A nanobody against archaeal MoaE

We start with a nanobody of 115 residues that the prediction cannot seat on its target in any reliable way. The target is MoaE, an archaeal protein of molybdenum cofactor biosynthesis, or possibly one domain of it. Everything said here about structure and binding comes from computation rather than measurement.

The target sequence is: MIRVTKNDFSVEEELRHLKNPSVGGIVTFVGVVRAESEERLVDSMEIEVYPEMAEKQLQIIRGEAIKKFSVEEILIVHRYGDLMVGDNIVLIAVSARHRDSAFDACRYVIDELKKRVPIWKKEHTPTGACWVEVGRPDEN

The starting nanobody is: QVQLQESGGGLVQAGGSLRLSCAASGSDSSISFGTWYRQAPGKQREWVATMNSSDRKKYASSVEGRFTLSRDNAKNTVYLQMNSLKPEDTAVYYCNLDIDGEEYWGQGTQVTVSS

Predicted structure:
């Protein structure tokens, strides 16, 4: 279940899609816009995406993680556009029979997303704007 | 009307390099996204790399570290520098440009990497 959208989302509502009698656990990662990055105040974040290709890459990553970790389902919702401090950026939720698989798959998905998906984040500060680089210490 | 001209393909030995070019004519507008795809015979078209209007880039894992996107705004051209080429890079390479919310496709250029 993959969605790339400008619209805000509810974590609680999205997690209802993962309910299933065979699920023993759900692991979630929620990325949010922080008020401070690299010792600077952050006013807002602009997220640019190539939407169709981002969805395709997320589907590939989801399929890899399901196969590699034998999890039941992976939900990914990623926002783009103009976001404010405290806004949700991304939800990754993994349902599985066993929690170890769910944690491993969730970690795999966020790490691969940051490397491979055509999504770029720009932070706006009082002194200007800068793009968030992959692997930066403050990166969510 | 916008037209794309792809060039720079050909035959190269494994370990060699090629530079693909994709020049847009017929538009005054800047490129929002510049993307390369490739398609090997009998396979689905695969994404290779994308560059946004601010020159931020993403690459498929199979080409990361070997391929580099760039552009020349004066020539309205996007480039794909392909280094350390492997036989599995053999494919027809397609340029896709997003200009003013419209997608344009090149006709494709053949890249053949011999072992």
């Amino acid at each position: 279940m993959i969605r790339v959208t400008k619209n805000d989302f509810s974590v609680e509502e999205e997690l209802r899609h993962l309910k299933n009698p065979s699920v023993g656990g759900i692991v979630t990662f929620v990325g949010v816009v922080r008020a401070e990055s690299e010792e600077r105040l952050v006013d807002s974040m602009e997220i640019e995406v190539y939407p169709e290709m981002a969805e395709k890459q997320l589907q590939i990553i989801r399929g890899e993680a399901i196969k590699k970790f034998s999890v039941e389902e992976i939900l990914i919702v990623h926002r783009y556009g103009d976001l404010m401090v405290g806004d949700n950026i991304v939800l990754i939720a993994v349902s599985a029979r066993h929690r170890d698989s769910a944690f491993d798959a969730c970690r795999y998905v966020i790490d691969e997303l940051k490397k491979r998906v055509p999504i770029w984040k720009k932070e706006h500060t009082p002194t200007g704007a800068c793009w968030v680089e992959v692997g930066r210490p403050d990166e969510n | 009307q916008v037209q794309l001209q792809e060039s720079g393909g050909g035959l190269v030995q494994a370990g060699g390099s090629l530079r693909l070019s994709c020049a847009a004519s017929g538009s005054d507008s800047s490129i929002s996204f510049g993307t390369w795809y490739r398609q090997a015979p009998g396979k689905q078209r695969e994404w290779v790399a994308t560059m946004n209007s601010s020159d931020r880039k993403k690459y498929a894992s199979s080409v990361e570290g070997r391929f580099t996107l760039s552009r020349d705004n004066a020539k309205n051209t996007v480039y794909l520098q392909m280094n350390s080429l492997k036989p599995e890079d053999t494919a027809v390479y397609y340029c896709n440009l997003d200009i003013d919310g419209e997608e344009y496709w090149g006709q494709g250029t053949q890249v053949t990497v011999s072992s």

Residues are numbered sequentially along each chain, not by an antibody scheme. Every mutation is in the nanobody, and each mutant is compared with the parent sequence, meaning the best design so far.

1. We begin with Phe33→Asp/Ser54→Leu/Lys57→Arg, which is expected to be a weaker binder than the start. Position 33 lies in CDR1, and the other two in CDR2. Neither design settles into a trustworthy pose, so there are no contacts to explain the difference.

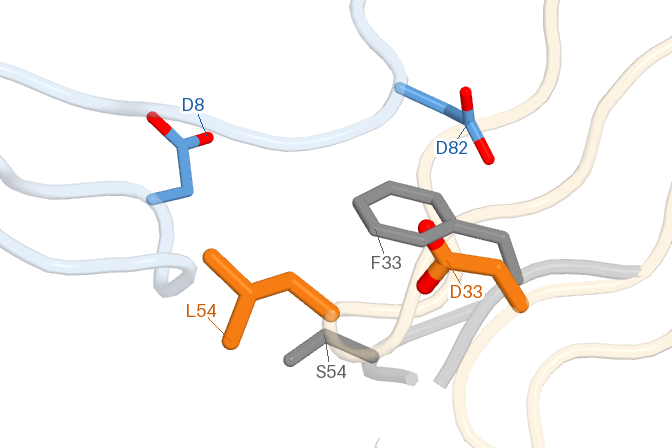
Phe33→Asp and Ser54→Leu near target Asp8 and Asp82, with the old binder laid onto the new pose; old side chains are gray, new ones orange and target residues blue. The close-ups each come from a single predicted structure, whose polar contacts are dashed; the description keeps to bonds found in a majority of the models.

2. Lys57→Ala, on its own, is far more likely to bind, by the model. A defined pose appears, with CDR1 and CDR2 against the target strands carrying Glu48, Tyr50 and Trp120. Ala57 itself only grazes target Trp120, so the benefit is probably indirect: shedding a long, charged side chain may help its neighbours settle. This becomes the parent sequence.

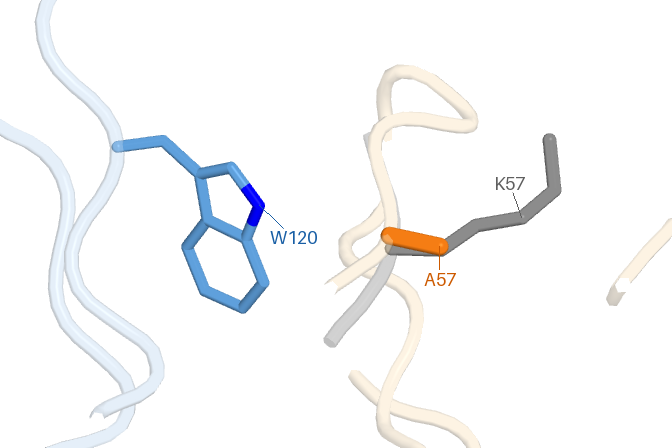
Lys57→Ala, shown with target Trp120.

3. With Ser54→Pro, we expect a much weaker binder. The CDR2 serine rests against target Trp131, and with proline the whole pose becomes uncertain. Proline restricts the backbone and has no amide hydrogen, so it may disturb the shape of this loop.

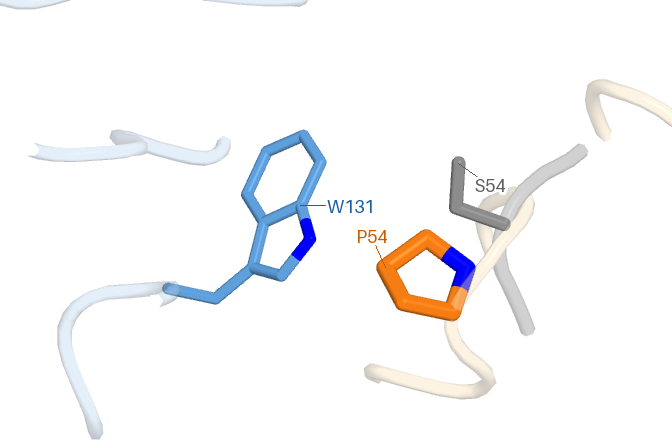
Ser54→Pro, shown with target Trp131.

4. Asn52→Trp/Lys58→Arg, both in CDR2, is far less likely to bind, by the model. In the parent, Asn52 hydrogen-bonds to target Glu48 and lies against Trp120. Lys58 also touches that tryptophan while hydrogen-bonding to the target backbone at Lys114 and Ile119. The mutant has no dependable pose. Either larger side chain could upset this fit, and we cannot say which does.

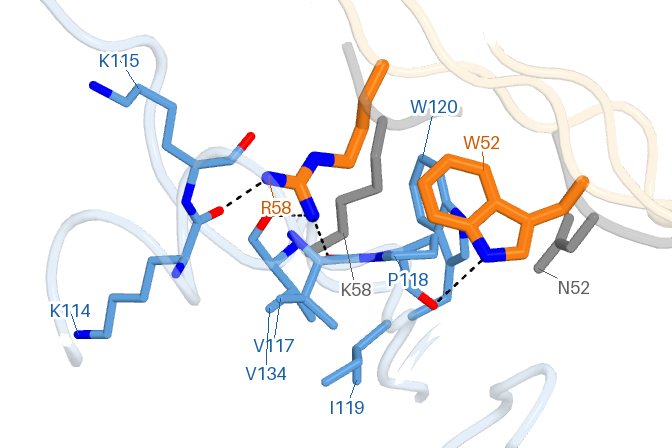
Asn52→Trp/Lys58→Arg, shown with target Lys114, Lys115, Val117, Pro118, Ile119, Trp120 and Val134.

5. Next comes Phe33→Trp/Ser53→His/Asp98→Met, expected to be a much weaker binder. The parent's Phe33 nestles against target Val49, Tyr50 and Trp120, its Ser53 brushes Glu48, and its Asp98, in CDR3, hydrogen-bonds to Tyr50. The prediction now fails to place the nanobody reliably. Crowding is plausible, since all three residues grow, but the blame cannot be divided.

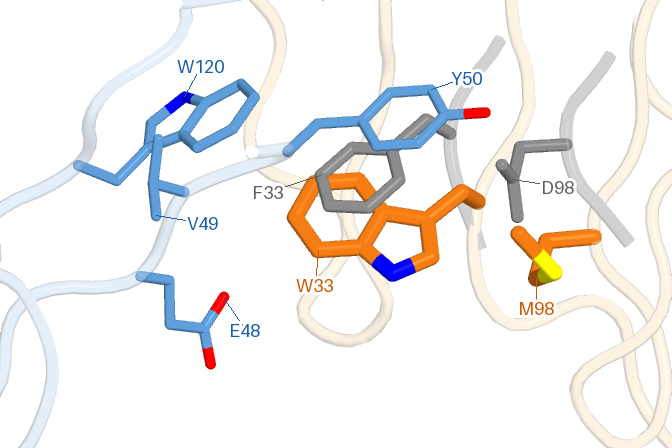
Phe33→Trp and Asp98→Met, shown with target Glu48, Val49, Tyr50 and Trp120.

6. The model makes Asp98→Gln less likely to bind. Where aspartate both touches target Tyr50 and hydrogen-bonds to it, glutamine hardly reaches the ring. New contacts elsewhere, including nanobody Trp47 with target Met53, apparently do not make up for that looser fit.

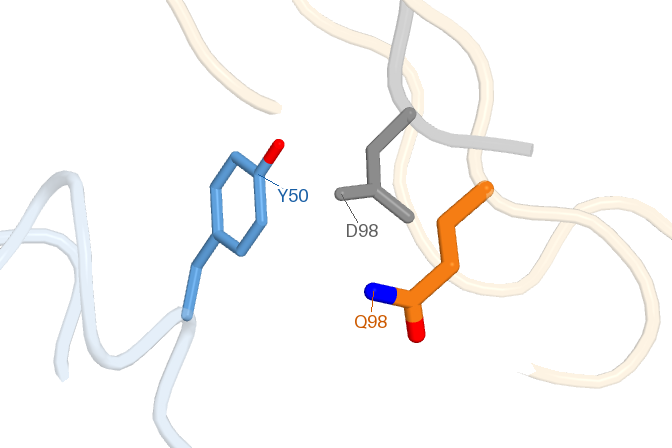
Asp98→Gln, shown with target Tyr50.

7. Ala57→Lys/Asp98→Ala is also expected to be a weaker binder. Ala98 still touches target Tyr50 but cannot hydrogen-bond to it. Nanobody Lys58 loses its bond to the backbone of target Lys114, while Ser53 gains one to target Glu48. Notice that the restored Lys57 skims target Trp120 just as alanine does, and the pose survives. Lysine is therefore not simply excluded here, and the contacts leave the large effect in mutant 2 unexplained.

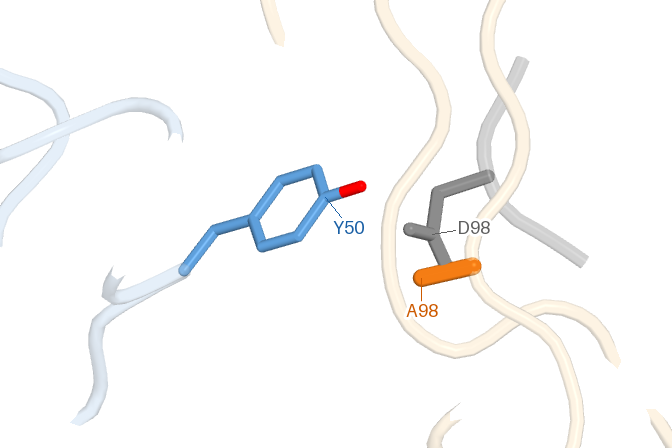
Asp98→Ala, shown with target Tyr50.

8. For Ser53→Tyr, the expectation is again a weaker binder. Tyrosine makes fuller contact with target Glu48 than serine does, and nanobody Thr35 and Thr50 now reach target Tyr50. However, Asp98 no longer lies snugly against that ring. The bulkier CDR2 residue may shift the interface, so more local contact need not mean a better design.

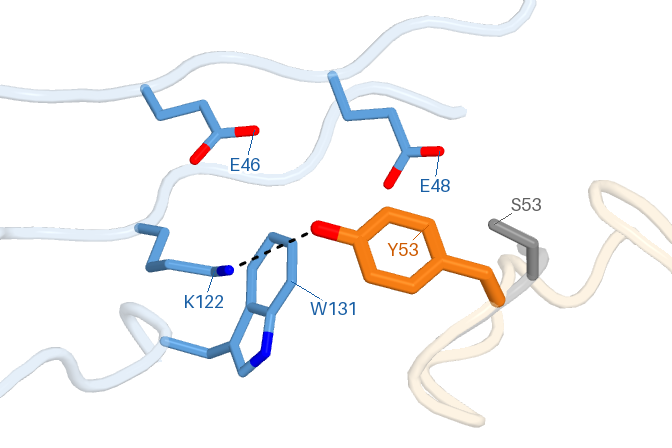
Ser53→Tyr, shown with target Glu46, Glu48, Lys122 and Trp131.

9. Asp98→Tyr is less likely to bind, by the model. The new ring leans on target Tyr50, but the hydrogen bonds to that residue from nanobody positions 98 and 103 disappear. Nanobody Tyr37 supplies one instead. An aromatic at 98 seems to rearrange this patch without improving it.

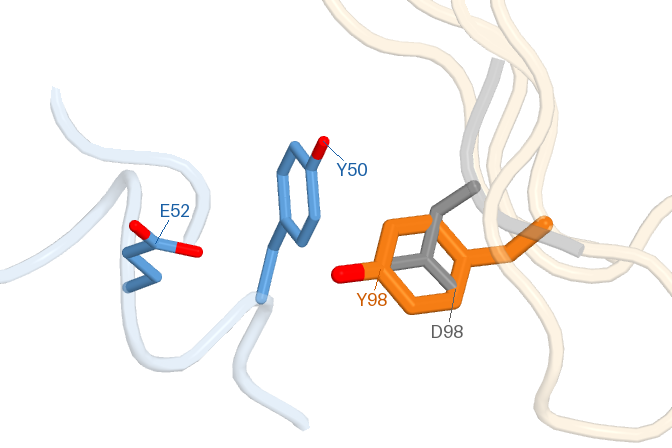
Asp98→Tyr, shown with target Tyr50 and Glu52.

10. Ser54→Asp gives what we expect to be a weaker binder. Locally it looks attractive: aspartate keeps the contact with target Trp131, hydrogen-bonds to it and forms a salt bridge with target Lys122. But despite some other gains, nanobody Phe33 and Asp98 lose close contact with target Tyr50, as does Asn52 with target Glu48. The new bonds at the edge may come at the expense of the centre.

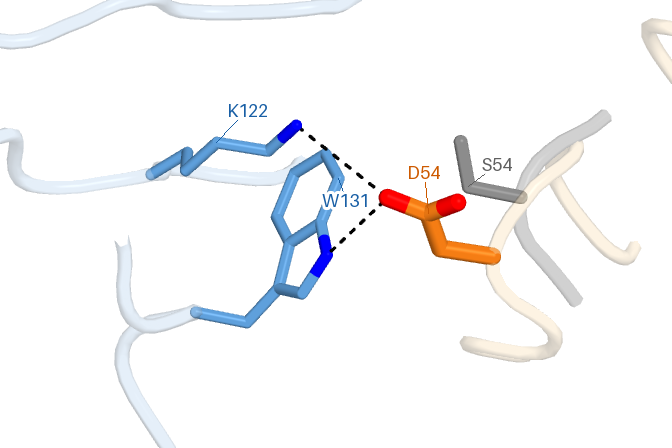
Ser54→Asp, shown with target Lys122 and Trp131.

11. By the model, Phe33→Ile is far less likely to bind. Phenylalanine lies against target Val49, Tyr50 and Trp120, whereas isoleucine leaves no reliable pose. Because this is a single mutation, we learn that hydrophobicity alone is not enough here. The flat ring probably fits among the target's aromatics in a way a branched chain cannot.

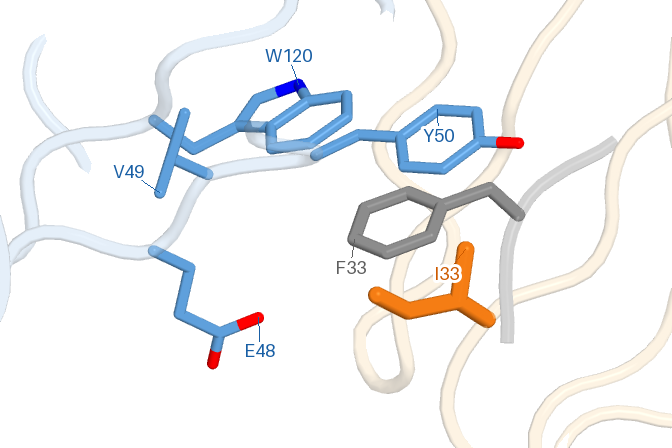
Phe33→Ile, shown with target Glu48, Val49, Tyr50 and Trp120.

12. Thr50→Trp/Asn52→Gln/Tyr59→Phe, all in CDR2, is expected to be a far weaker binder. In the parent, Thr50 and Asn52 sit against target Trp120, Asn52 bonds to Glu48, and Tyr59 just reaches Lys115. The mutant cannot be placed with confidence. Enlarging the residues beside Trp120 may leave too little room, although no mutation is tested alone.

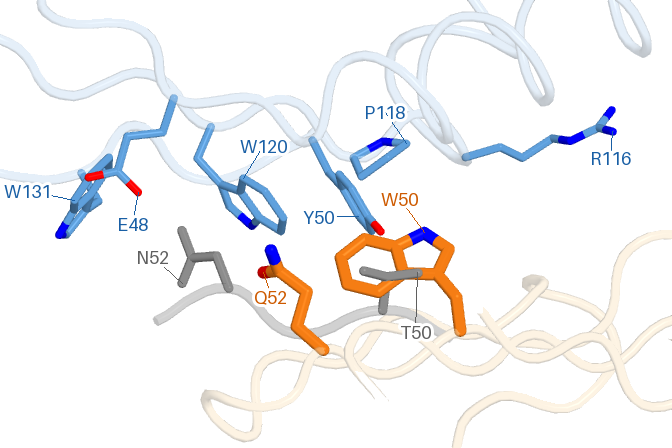
Thr50→Trp and Asn52→Gln, shown with target Glu48, Tyr50, Arg116, Pro118, Trp120 and Trp131.

13. Ser32→Glu/Asp98→Leu is more likely to bind, by the model. Position 32, in CDR1, has no lasting target contact before or after. Leu98 gives up the hydrogen bond to target Tyr50 but offers its ring a nonpolar surface. Nanobody Trp47 moves from target Gln57 to Met53 and Pro118, Lys58 also reaches Pro118, and Ser54 leaves target Trp131. Leucine's fit is a tempting explanation, but Glu32 could act indirectly. Both go into the new parent sequence.

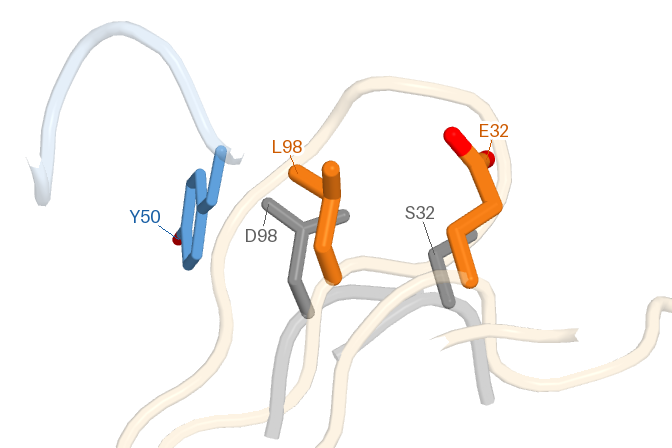
Ser32→Glu/Asp98→Leu, shown with target Tyr50.

14. From Phe33→Gly/Arg56→Tyr we expect a much weaker binder. Glycine removes the ring that touches target Glu48, Val49, Tyr50 and Trp120. Arg56, in CDR2, lies along target Trp131, makes a backbone hydrogen bond with Trp120 and forms a salt bridge with Glu133, which tyrosine cannot do. No convincing pose remains. Mutant 11 suggests that losing the ring could suffice, so the arginine's share is unknown.

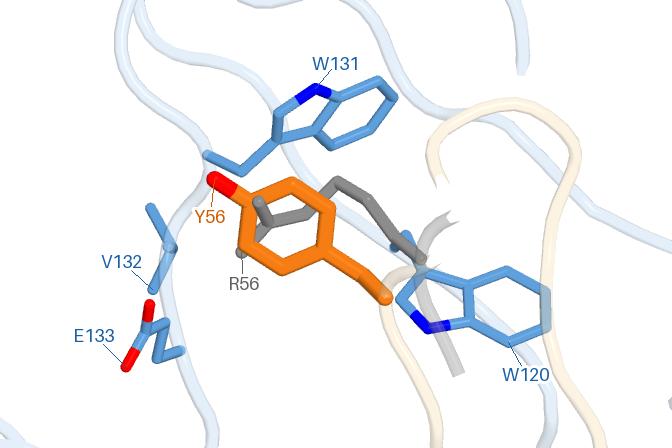
Arg56→Tyr, shown with target Trp120, Trp131, Val132 and Glu133.

15. Phe33→Tyr/Thr35→Leu/Asp55→Ser is expected to be a stronger binder. Tyr33 keeps a ring against target Glu48, Tyr50 and Trp120, and adds hydrogen bonds to Glu48 and the Val49 backbone. Nearby in CDR1, Leu35 makes solid contact with target Tyr50 and Met53, which threonine scarcely reaches. Position 55, in CDR2, has no steady contact either way. Nanobody Trp47 returns to target Gln57, and Ser54 to Trp131. The CDR1 changes look complementary, though none of the three can be credited separately, and all are kept.

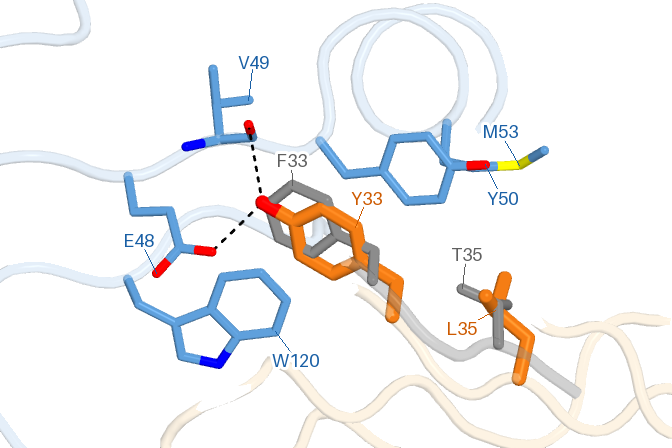
Phe33→Tyr and Thr35→Leu, shown with target Glu48, Val49, Tyr50, Met53 and Trp120.

Mutant 15 is the best design overall, carrying Ser32→Glu/Phe33→Tyr/Thr35→Leu/Asp55→Ser/Lys57→Ala/Asp98→Leu. By the model it is far more likely to bind than the start, although its predicted interface is only moderately confident.

Its sequence is: QVQLQESGGGLVQAGGSLRLSCAASGSDSSIEYGLWYRQAPGKQREWVATMNSSSRAKYASSVEGRFTLSRDNAKNTVYLQMNSLKPEDTAVYYCNLLIDGEEYWGQGTQVTVSS

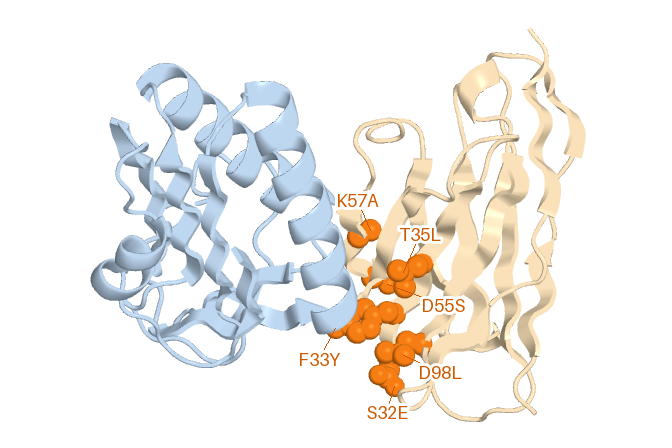
The final complex, with the target pale blue, the nanobody pale orange and the side chains that differ from the start as orange spheres.

So what does this target want? The predictions favor a nanobody that covers the target's Tyr50 and Trp120 while satisfying the polar groups around them. That means an aromatic ring at nanobody position 33, with tyrosine able to bond to target Glu48 and the Val49 backbone. The best design adds leucines at 35 and 98 against target Tyr50, though neither is tested alone.

In CDR2, the predictions favor compact Thr50 and Asn52 beside target Trp120, serines at 53 and 54, and alanine at 57. The long, positive side chains belong at 56, opposite target Glu133, and at 58, reaching the target backbone at Lys114 and Ile119. From the framework, Trp47 rests on target Gln57 and Arg116, and Ser61 bonds to target Glu112.

The predictions argue against losing the ring at 33, putting proline or aspartate at 54, using glutamine or tyrosine at 98, and adding bulk at 53 or, less certainly, at 50 and 52. A new contact at the edge seems worth little if it loosens the hold on the target's Tyr50.